Scientist: The target is an XRE family transcriptional regulator from Parafrankia sp. EUN1f, possibly just one domain, and the binder is an antibody Fv.

Target: MMAVMASTTVRVDGTEIRRRRIWLRYPQREMAAKIGMDQGYLSRLECGRRDRVSVQMLARIEAHLGRLDEPASTPRPSIPVESS

Starting binder: VH: EVHLVESGGALVKPGGSLKLSCAASGFTLSNRMLSWVRQTPDKRLEWVATIIDDEGLIYYPDSVKGQFTISRDNAKNTLYLQMSSLKSEDTAMYYCSIRKSVSEVYWGQGTSVTVSS VL: DVLMTQTPLSLPVSLGDQASISCKSSQSLLESDGDNYLEWYLQKPGQSPKLLVYKASNRASGVPDRFSGSGSGTDFTLKISRVEAEDLGTYYCFQDVNDPGAFGGGTKLEIK

Backbone model:
């Protein structure tokens, strides 16, 4: 039974999620499985096709990637973001 | 500015093959949601292929599964559609589409494919 | 596959009329994030489709406020409060909540 009842959602920076996951060499399929997220949804989140997750899901993401509203504990090169 | 230019459309006989290209400028394709959408002569729009990201998540509708192959070359900033075993119902204008965000999507002007004896 | 059903297929109007276009999905478009991911596109003659509305009710940049999207779950509506000549063309709804992504069959907005 999967019941993500009407819980609070928050906007997340999918580019930052992608950057940290790639920096950690964390395969997308494996991370999606560990946090209980559909890989297609994680992929859409990272490429900007989706931009919100539940508070519970954010906590699971941050358990793997660190807090997204704070800089990484050591400086890392920023992954260039694409823009028009 | 972002430009998408499709090319490779042609008149082909049934059973033939064709490879379409979509060259992007002003925007890098890597790790972006990329799609091919076709518009048949009756003006229906049909999504026919999507790459969601660099991890290789690729989706096709049943109508073209096994017939079309989407791919990209990040070094050339180009999206491709390989089509085989073409049928008259594959006659359409083929558009590439690139998703930047929940509120921004870019389309090219299309390239025309006609499958006729 | 998700079936997207648009009505009407053709919508003749006079300039200044209100227009209303329906899109029904065979499956819910409510995503796990609480938003309905239903988009509306307009294709003017000789042009590629352009995004008008995203997440069911949000107008894309540069889209006039006479366009209004609404609905949730499986039933969605696009309204144009006062049709202008530039609004003529074919309107499509689109979803990619359930793979594969799918368009509605289109609604041609045309002058009576």
């Amino acid at each position: 039974m999967m019941a993500v009842m009407a819980s609070t959602t928050v906007r997340v920076d999918g580019t930052e999620i992608r950057r940290r996951r790639i920096w950690l060499r964390y395969p997308q399929r494996e991370m999606a499985a560990k946090i209980g997220m559909d890989q297609g949804y994680l992929s859409r989140l990272e490429c900007g096709r989706r931009d919100r997750v539940s508070v519970q899901m954010l906590a699971r993401i941050e358990a793997h990637l660190g807090r997204l509203d704070e800089p990484a504990s050591t400086p890392r090169p920023s992954i260039p973001v694409e823009s028009s | 500015e972002v430009h998408l230019v499709e090319s490779g459309g042609a008149l082909v006989k049934p059973g033939g093959s064709l490879k379409l290209s979509c060259a992007a400028s002003g925007f890098t394709l890597s790790n972006r949601m990329l799609s091919w959408v076709r518009q048949t002569p009756d003006k229906r729009l049909e999504w026919v292929a999507t790459i969601i990201d660099d991890e290789g998540l690729i989706y096709y509708p049943d109508s073209v599964k096994g017939q079309f192959t989407i791919s990209r070359d990040n070094a050339k900033n180009t999206l491709y559609l390989q089509m085989s075993s073409l049928k008259s119902e594959d006659t359409a204008m083929y558009y590439c589409s690139i998703r930047k965000s929940v509120s921004e999507v870019y389309w090219g002007q299309g390239t025309s494919v006609t499958v006729s004896s | 596959d998700v079936l997207m059903t648009q009505t009407p297929l053709s919508l003749p109007v006079s300039l200044g009329d209100q227009a209303s276009i329906s899109c029904k999905s065979s499956q819910s478009l409510l995503e796990s994030d609480g938003d309905n991911y239903l988009e509306w596109y307009l294709q003017k003659p000789g042009q590629s489709p352009k995004l008008l509305v995203y997440k069911a009710s949000n107008r894309a940049s540069g889209v006039p406020d006479r366009f209004s999207g609404s609905g949730s779950g499986t039933d969605f509506t696009l309204k144009i409060s006062r049709v202008e000549a530039e609004d003529l063309g074919t309107y499509y709804c689109f979803q990619d909540v359930n793979d594969p992504g799918a368009f509605g069959g289109g609604t041609k907005l045309e002058i009576k």

What is the site like?

Colleague: It is rich in arginine, spanning helices that carry Arg18, Gln28, Tyr41, Ser43 and Arg44, and a loop from Gly48 through Arg49 and Arg50 to Asp51. Binder residues are marked HC or LC for heavy or light chain, numbered sequentially along each; unmarked residues are the target's. All structures and outcomes here are model predictions, not measurements.

Scientist: Is serine in place of HC Arg99 an upgrade?

Colleague: Yes, a predicted upgrade. The arginine, in CDR-H3, presses its positive charge against Arg49. Serine keeps the contact and adds a hydrogen bond, probably turning repulsion into attraction. We keep it, and each design builds on the best design so far.

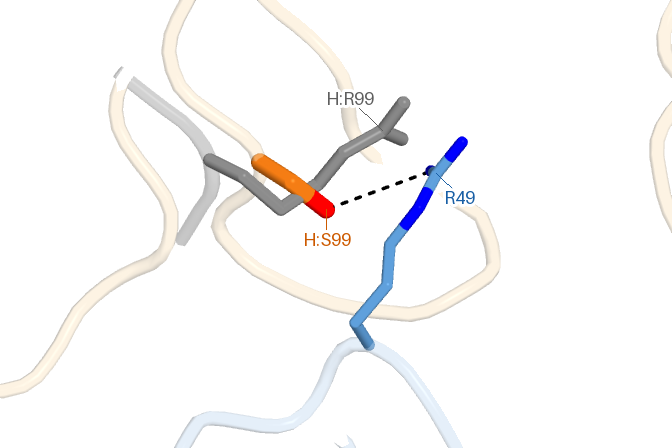
Serine in place of HC Arg99 beside Arg49, with the old side chain gray, the new one orange and target residues blue. The close-ups each come from a single predicted structure, whose polar contacts are dashed; only those that persist from model to model count as bonds in the text.

Scientist: Is binding enhanced by tyrosine in place of both HC Arg32 and LC Glu39, with arginine in place of LC Asp35?

Colleague: No, predicted binding is greatly diminished, and the complex cannot be placed reliably. Previously, HC Arg32 hydrogen-bonds to the Cys47 backbone, LC Glu39 pairs with Arg49, and LC Asp35 grazes Arg52. Removing acids opposite arginines is a plausible cause, though no substitution is isolated.

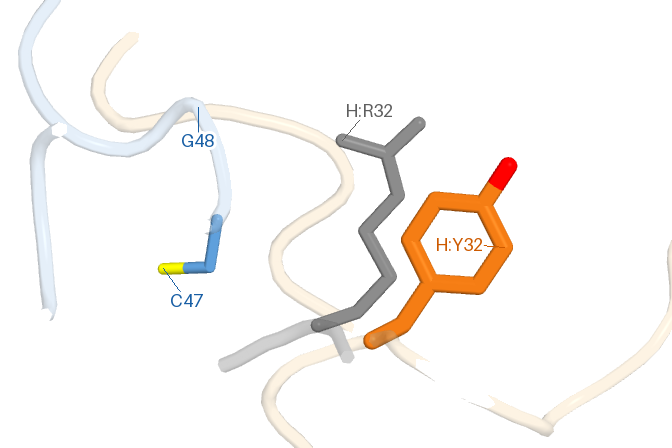
Tyrosine in place of HC Arg32, overlaid on the earlier pose near Cys47 and Gly48.

Scientist: Does tryptophan in place of HC Asp53 improve binding, or is it a liability?

Colleague: It's a predicted liability. Though close to the like-charged Glu46, this CDR-H2 aspartate forms a salt bridge with Arg18 and a hydrogen bond to Gln28. Tryptophan makes no lasting contact, suggesting that a small polar group fits better.

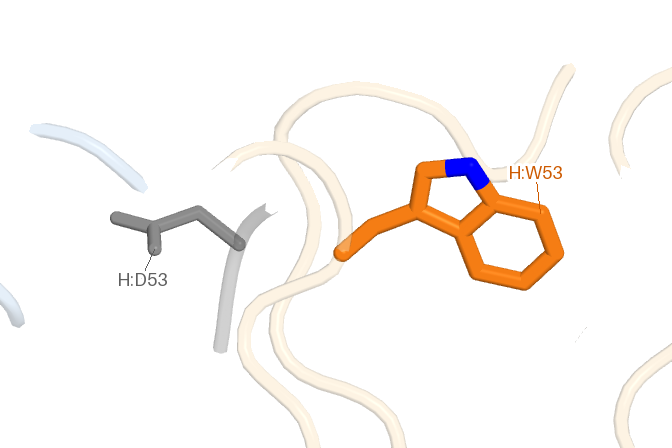
Tryptophan in place of HC Asp53, with the old binder overlaid on the new pose.

Scientist: Could asparagine in place of HC Leu57 give a tighter hold?

Colleague: Yes, a tighter hold is predicted, and we keep it. Leucine in CDR-H2 only rests against Gln39, whereas asparagine hydrogen-bonds to Gln28, Gln39 and Ser43. An amide can both donate and accept hydrogen bonds, which likely suits this polar patch.

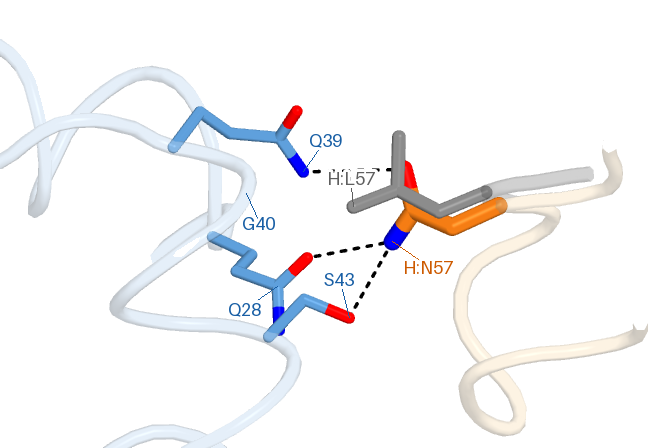
Asparagine in place of HC Leu57, near Gln28, Gln39 and Ser43.

Scientist: Is tyrosine in place of LC Glu31 an upgrade?

Colleague: No, a predicted downgrade. The CDR-L1 glutamate lies against Tyr41 and forms a salt bridge with Arg50. With tyrosine the binder adopts another pose, where the ring meets Leu24 and Leu65 and hydrogen-bonds to the latter's backbone. Losing the charge pair may unsettle the original arrangement.

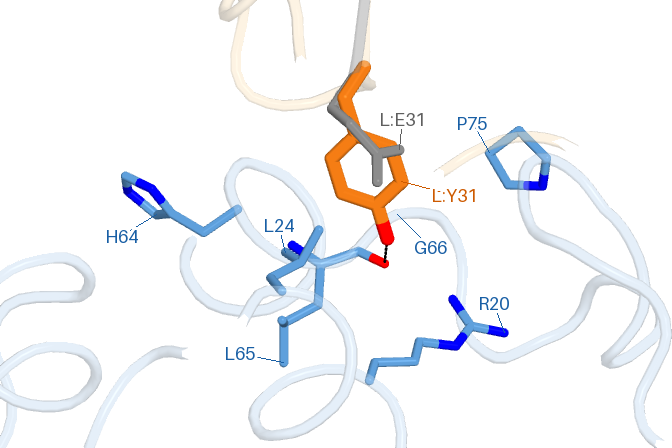
Tyrosine in place of LC Glu31 near Leu24 and Leu65, with the old binder overlaid on the new pose.

Scientist: Is binding enhanced by tyrosine in place of HC Arg32, lysine in place of LC Tyr37 and leucine in place of LC Val97?

Colleague: No, it is predicted to diminish. LC Tyr37 sits against Arg50, so lysine brings like charges together, and HC Val102 also loses its packing against Arg49, Arg50 and Asp51. The other substituted positions only skim the target, before and after. Repulsion is my suspect, but the substitutions aren't separated.

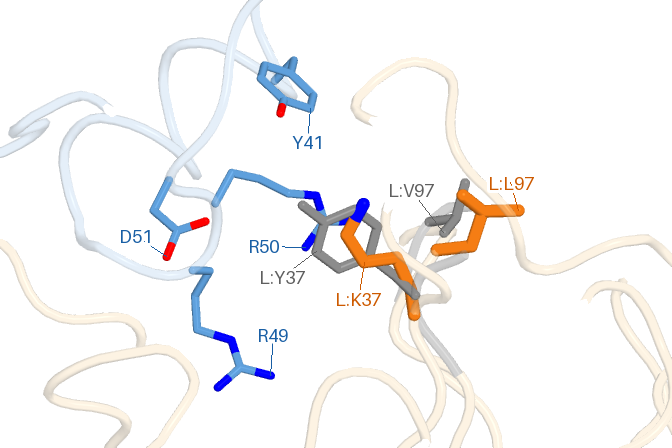
Lysine in place of LC Tyr37 and leucine in place of LC Val97, near Tyr41, Arg49, Arg50 and Asp51.

Scientist: Does serine in place of LC Asn98 help or hurt?

Colleague: Neither; it's predicted to be neutral, so we leave it out. This CDR-L3 position makes no consistent contact with either side chain. HC Met33 picks up contact with Arg44, without evident benefit.

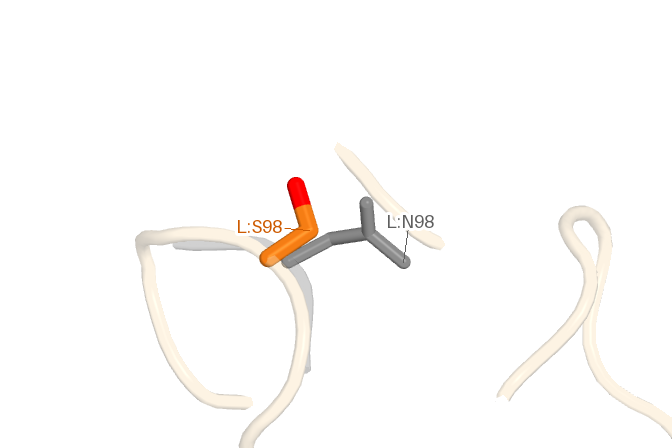
Serine in place of LC Asn98.

Scientist: Could lysine in place of HC Arg32 tighten the hold?

Colleague: No, the predicted hold stays similar. Here the CDR-H1 arginine only brushes Thr15 and Cys47, and lysine brushes Cys47. With the charge preserved, little seems to change.

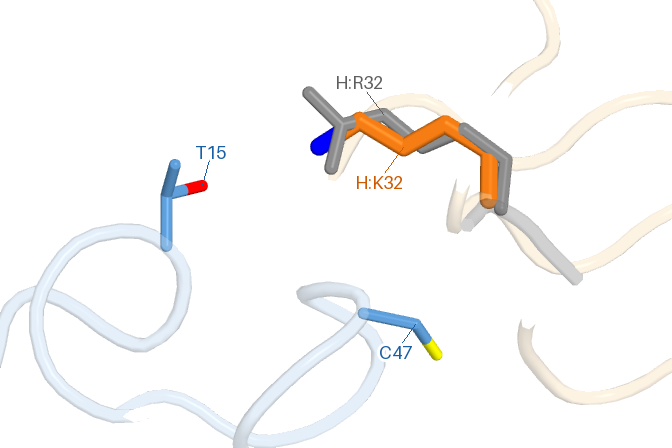
Lysine in place of HC Arg32, near Thr15 and Cys47.

Scientist: Are tyrosine in place of HC Ser99, phenylalanine in place of HC Ser101 and glycine in place of LC Asp99 an upgrade together?

Colleague: No, a predicted downgrade. Tyrosine still touches Arg49 but lacks serine's hydrogen bond, and phenylalanine merely grazes Gly48. Glycine trades a salt bridge with Arg44 for a backbone hydrogen bond. Either polar loss could matter.

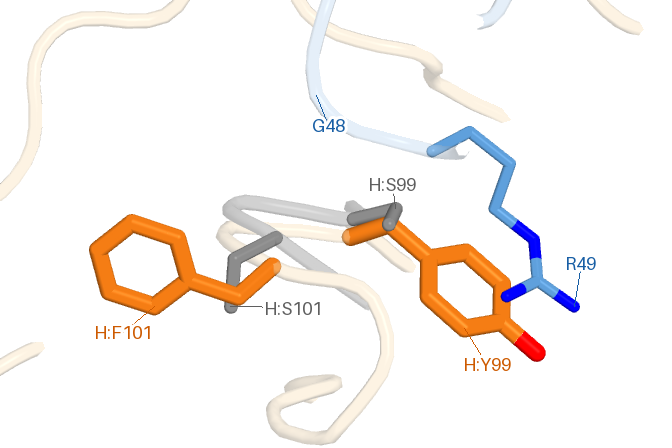
Tyrosine in place of HC Ser99 and phenylalanine in place of HC Ser101, near Gly48 and Arg49.

Scientist: Is binding enhanced by aspartate in place of LC Glu31, methionine in place of LC Phe94 and asparagine in place of LC Asp99?

Colleague: No, predicted binding is essentially unaltered. Aspartate preserves the Arg50 salt bridge and Tyr41 contact, and methionine, like phenylalanine, hardly reaches Arg49. Asparagine meets Arg44 through a hydrogen bond instead of a salt bridge, so that charge may be dispensable.

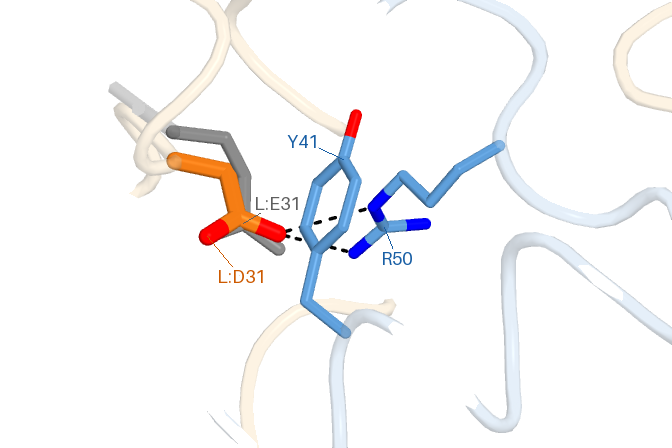
Aspartate in place of LC Glu31, beside Tyr41 and Arg50.

Scientist: Is glutamate in place of LC Asn58 a help or a liability?

Colleague: Neither, by prediction. This CDR-L2 position has no stable contact before or after. An added acid presumably needs a partner within reach, even against an arginine-rich target.

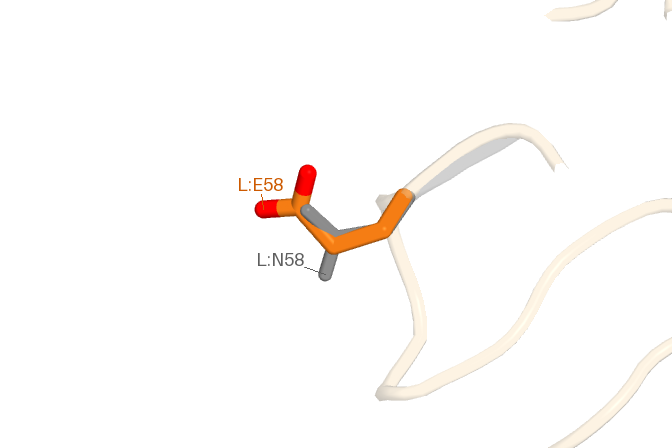
Glutamate in place of LC Asn58.

Scientist: Could lysine in place of HC Ser101 give a tighter hold?

Colleague: No, the modelled hold is about the same. Both side chains sit at the fringe of Gly48 and Arg49. Neighboring HC Val102 loses contact with Arg50 and Asp51, apparently at little cost.

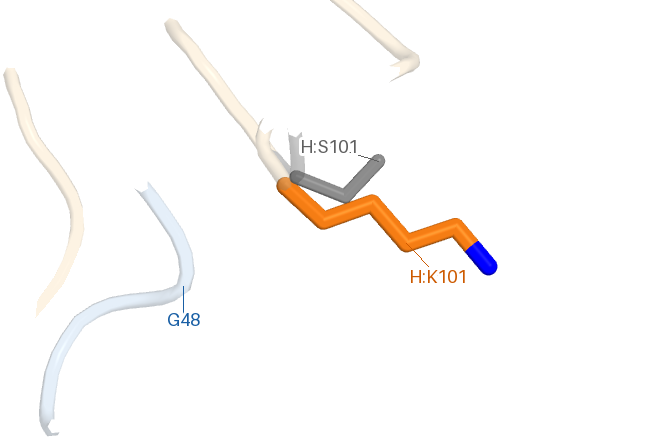
Lysine in place of HC Ser101, near Gly48.

Scientist: Is leucine in place of LC Glu31 an upgrade?

Colleague: No, a predicted downgrade. Leucine keeps the Tyr41 contact but loses Arg50, salt bridge included. Since tyrosine also fares worse and the aspartate-containing design holds level, negative charge seems to be what counts here.

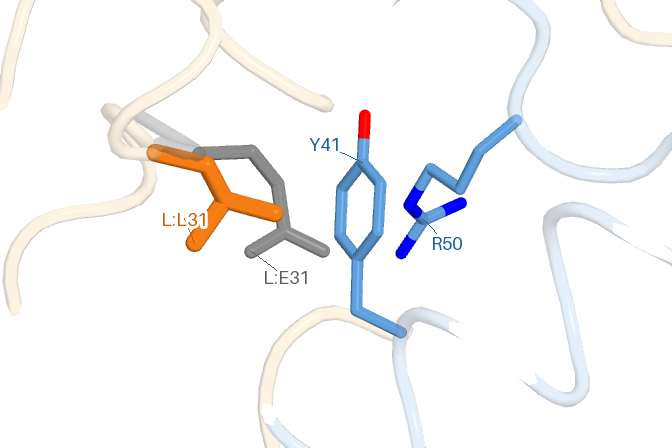
Leucine in place of LC Glu31, near Tyr41 and Arg50.

Scientist: Is binding enhanced by asparagine in place of HC Asp53, glycine in place of HC Val102 and leucine in place of LC Val97?

Colleague: No, predicted binding falls sharply, with no trustworthy pose. Beforehand, HC Asp53 hydrogen-bonds to Gln28 and Ser43, and LC Val97 just grazes Arg50. HC Val102 lies along the target's loop, bonding backbone to backbone with Gly48. Glycine's flexibility might loosen that pairing, but I can't apportion the blame.

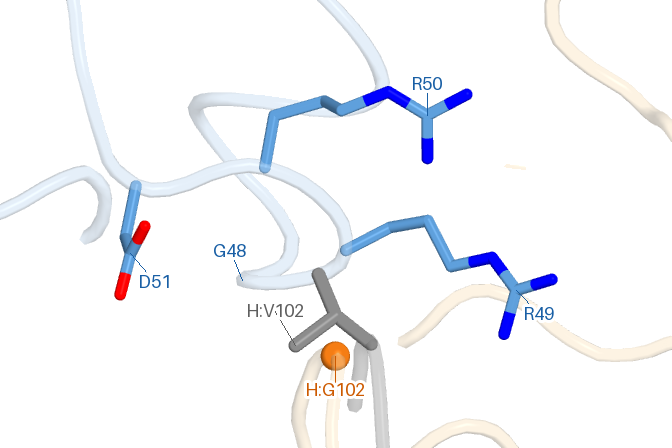
Glycine in place of HC Val102, near Gly48, Arg49, Arg50 and Asp51.

Scientist: Do isoleucine in place of HC Leu29, methionine in place of HC Leu34 and phenylalanine in place of LC Gly101 improve binding, or are they a liability?

Colleague: They improve predicted binding, and all are kept. Neither HC position engages the target, and phenylalanine only brushes Arg44, which glycine doesn't. Elsewhere, HC Arg32 gains a hydrogen bond to the Cys47 backbone and HC Asp53 is no longer close to Glu46. However, HC Asn31 loses its bond to the Glu46 backbone, and LC Asp96 its Arg44 salt bridge. The contacts offer no clear explanation; the loops may settle differently.

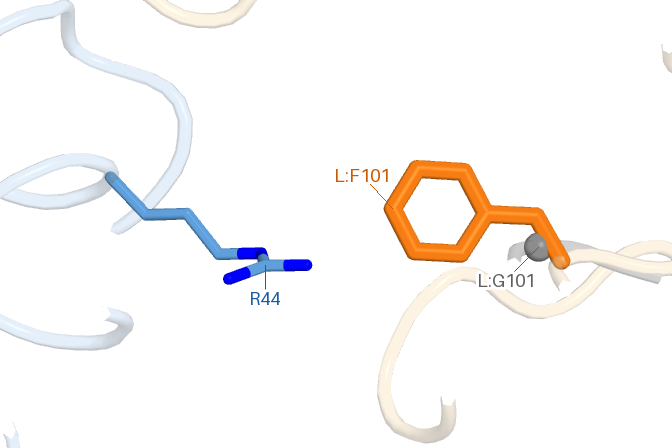
Phenylalanine in place of LC Gly101, near Arg44.

Scientist: Could aspartate in place of LC Pro100 tighten the hold?

Colleague: No, the expected hold stays similar. Neither residue reliably reaches the target from this CDR-L3 position. Nearby, LC Asp99 gains a salt bridge with Arg44 and LC Asp96 a backbone hydrogen bond to Arg50, so extra contacts need not mean improvement.

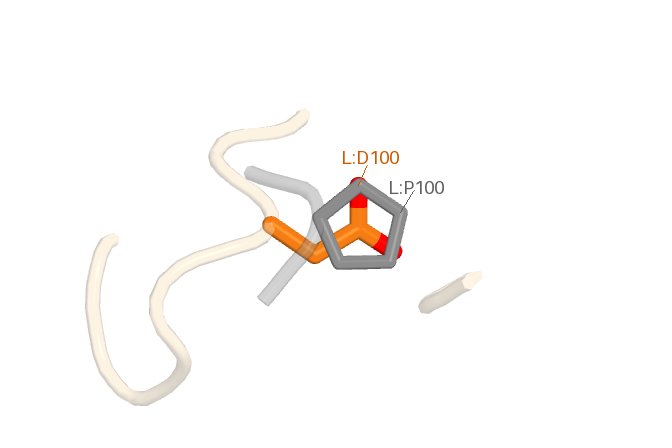
Aspartate in place of LC Pro100.

Scientist: Is it an upgrade to put tryptophan in place of HC Glu55, histidine in place of HC Asn57 and valine in place of LC Asp33?

Colleague: No, a large predicted downgrade. Tryptophan gives up salt bridges with Arg18 and Arg21 and only skims them. Histidine rests on Gln39 without asparagine's hydrogen bonds to Gln28 and Ser43. Valine keeps contact with Arg52 but loses the hydrogen bond to Tyr41. These polar losses probably add up, in unknown shares.

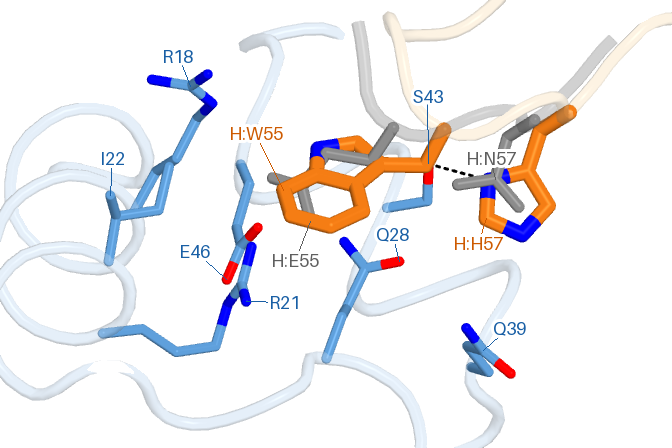
Tryptophan in place of HC Glu55 and histidine in place of HC Asn57, near Arg18, Arg21, Gln28, Gln39 and Ser43.

Scientist: On this background, is binding enhanced by lysine in place of HC Arg32?

Colleague: No, it is again essentially unaltered in the prediction. Lysine reproduces arginine's hydrogen bond to the Cys47 backbone, so either donor seems adequate.

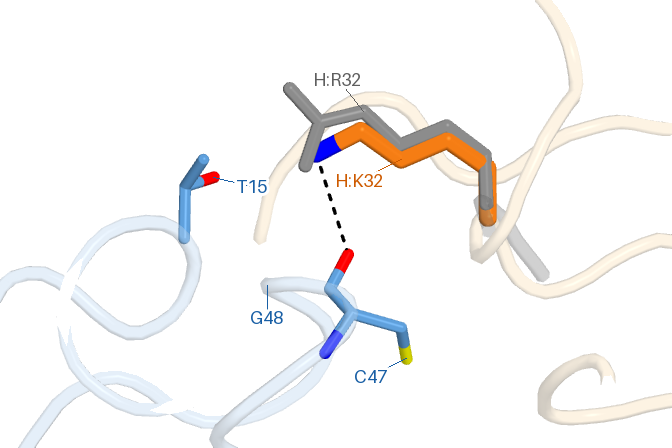
Lysine in place of HC Arg32, near Thr15, Cys47 and Gly48.

Scientist: Which design is best overall?

Colleague: The one with HC Ile29, HC Met34, HC Asn57, HC Ser99 and LC Phe101. It is predicted to bind far better than the starting design, with a confidently modelled interface.

Final binder: VH: EVHLVESGGALVKPGGSLKLSCAASGFTISNRMMSWVRQTPDKRLEWVATIIDDEGNIYYPDSVKGQFTISRDNAKNTLYLQMSSLKSEDTAMYYCSISKSVSEVYWGQGTSVTVSS VL: DVLMTQTPLSLPVSLGDQASISCKSSQSLLESDGDNYLEWYLQKPGQSPKLLVYKASNRASGVPDRFSGSGSGTDFTLKISRVEAEDLGTYYCFQDVNDPFAFGGGTKLEIK

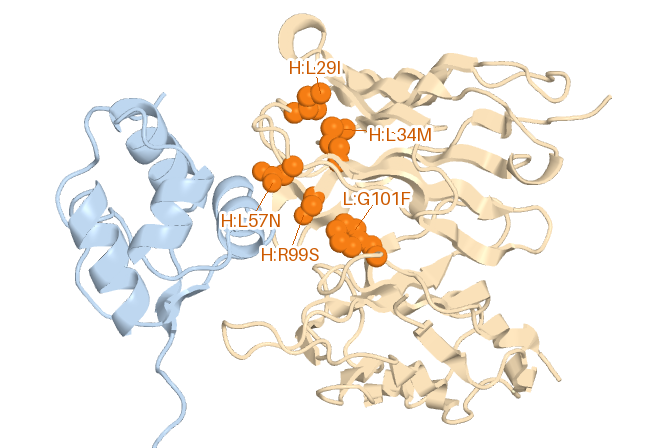
The final complex, with the target pale blue, the binder pale orange and side chains that differ from the start as orange spheres.

Scientist: What does this target want from a binder?

Colleague: The predictions favor acids placed directly opposite its arginines: LC Glu31 at Arg50, LC Glu39 at Arg49, LC Asp96 at both, and HC Glu55 at Arg18 and Arg21. Only LC Glu31 is probed alone. They also favor compact hydrogen-bonding side chains: HC Ser99 at Arg49, and HC Asp53 and HC Asn57 at Gln28 and Ser43. Around the target's loop, the favored design retains HC Val102 along the backbone, LC Tyr37 against Arg50 and LC Lys55 paired with Asp51.

They disfavor positive charge pressed against Arg49 and probably Arg50, and bulky or hydrophobic replacements for the polar anchors. Single substitutions at the fringe change little.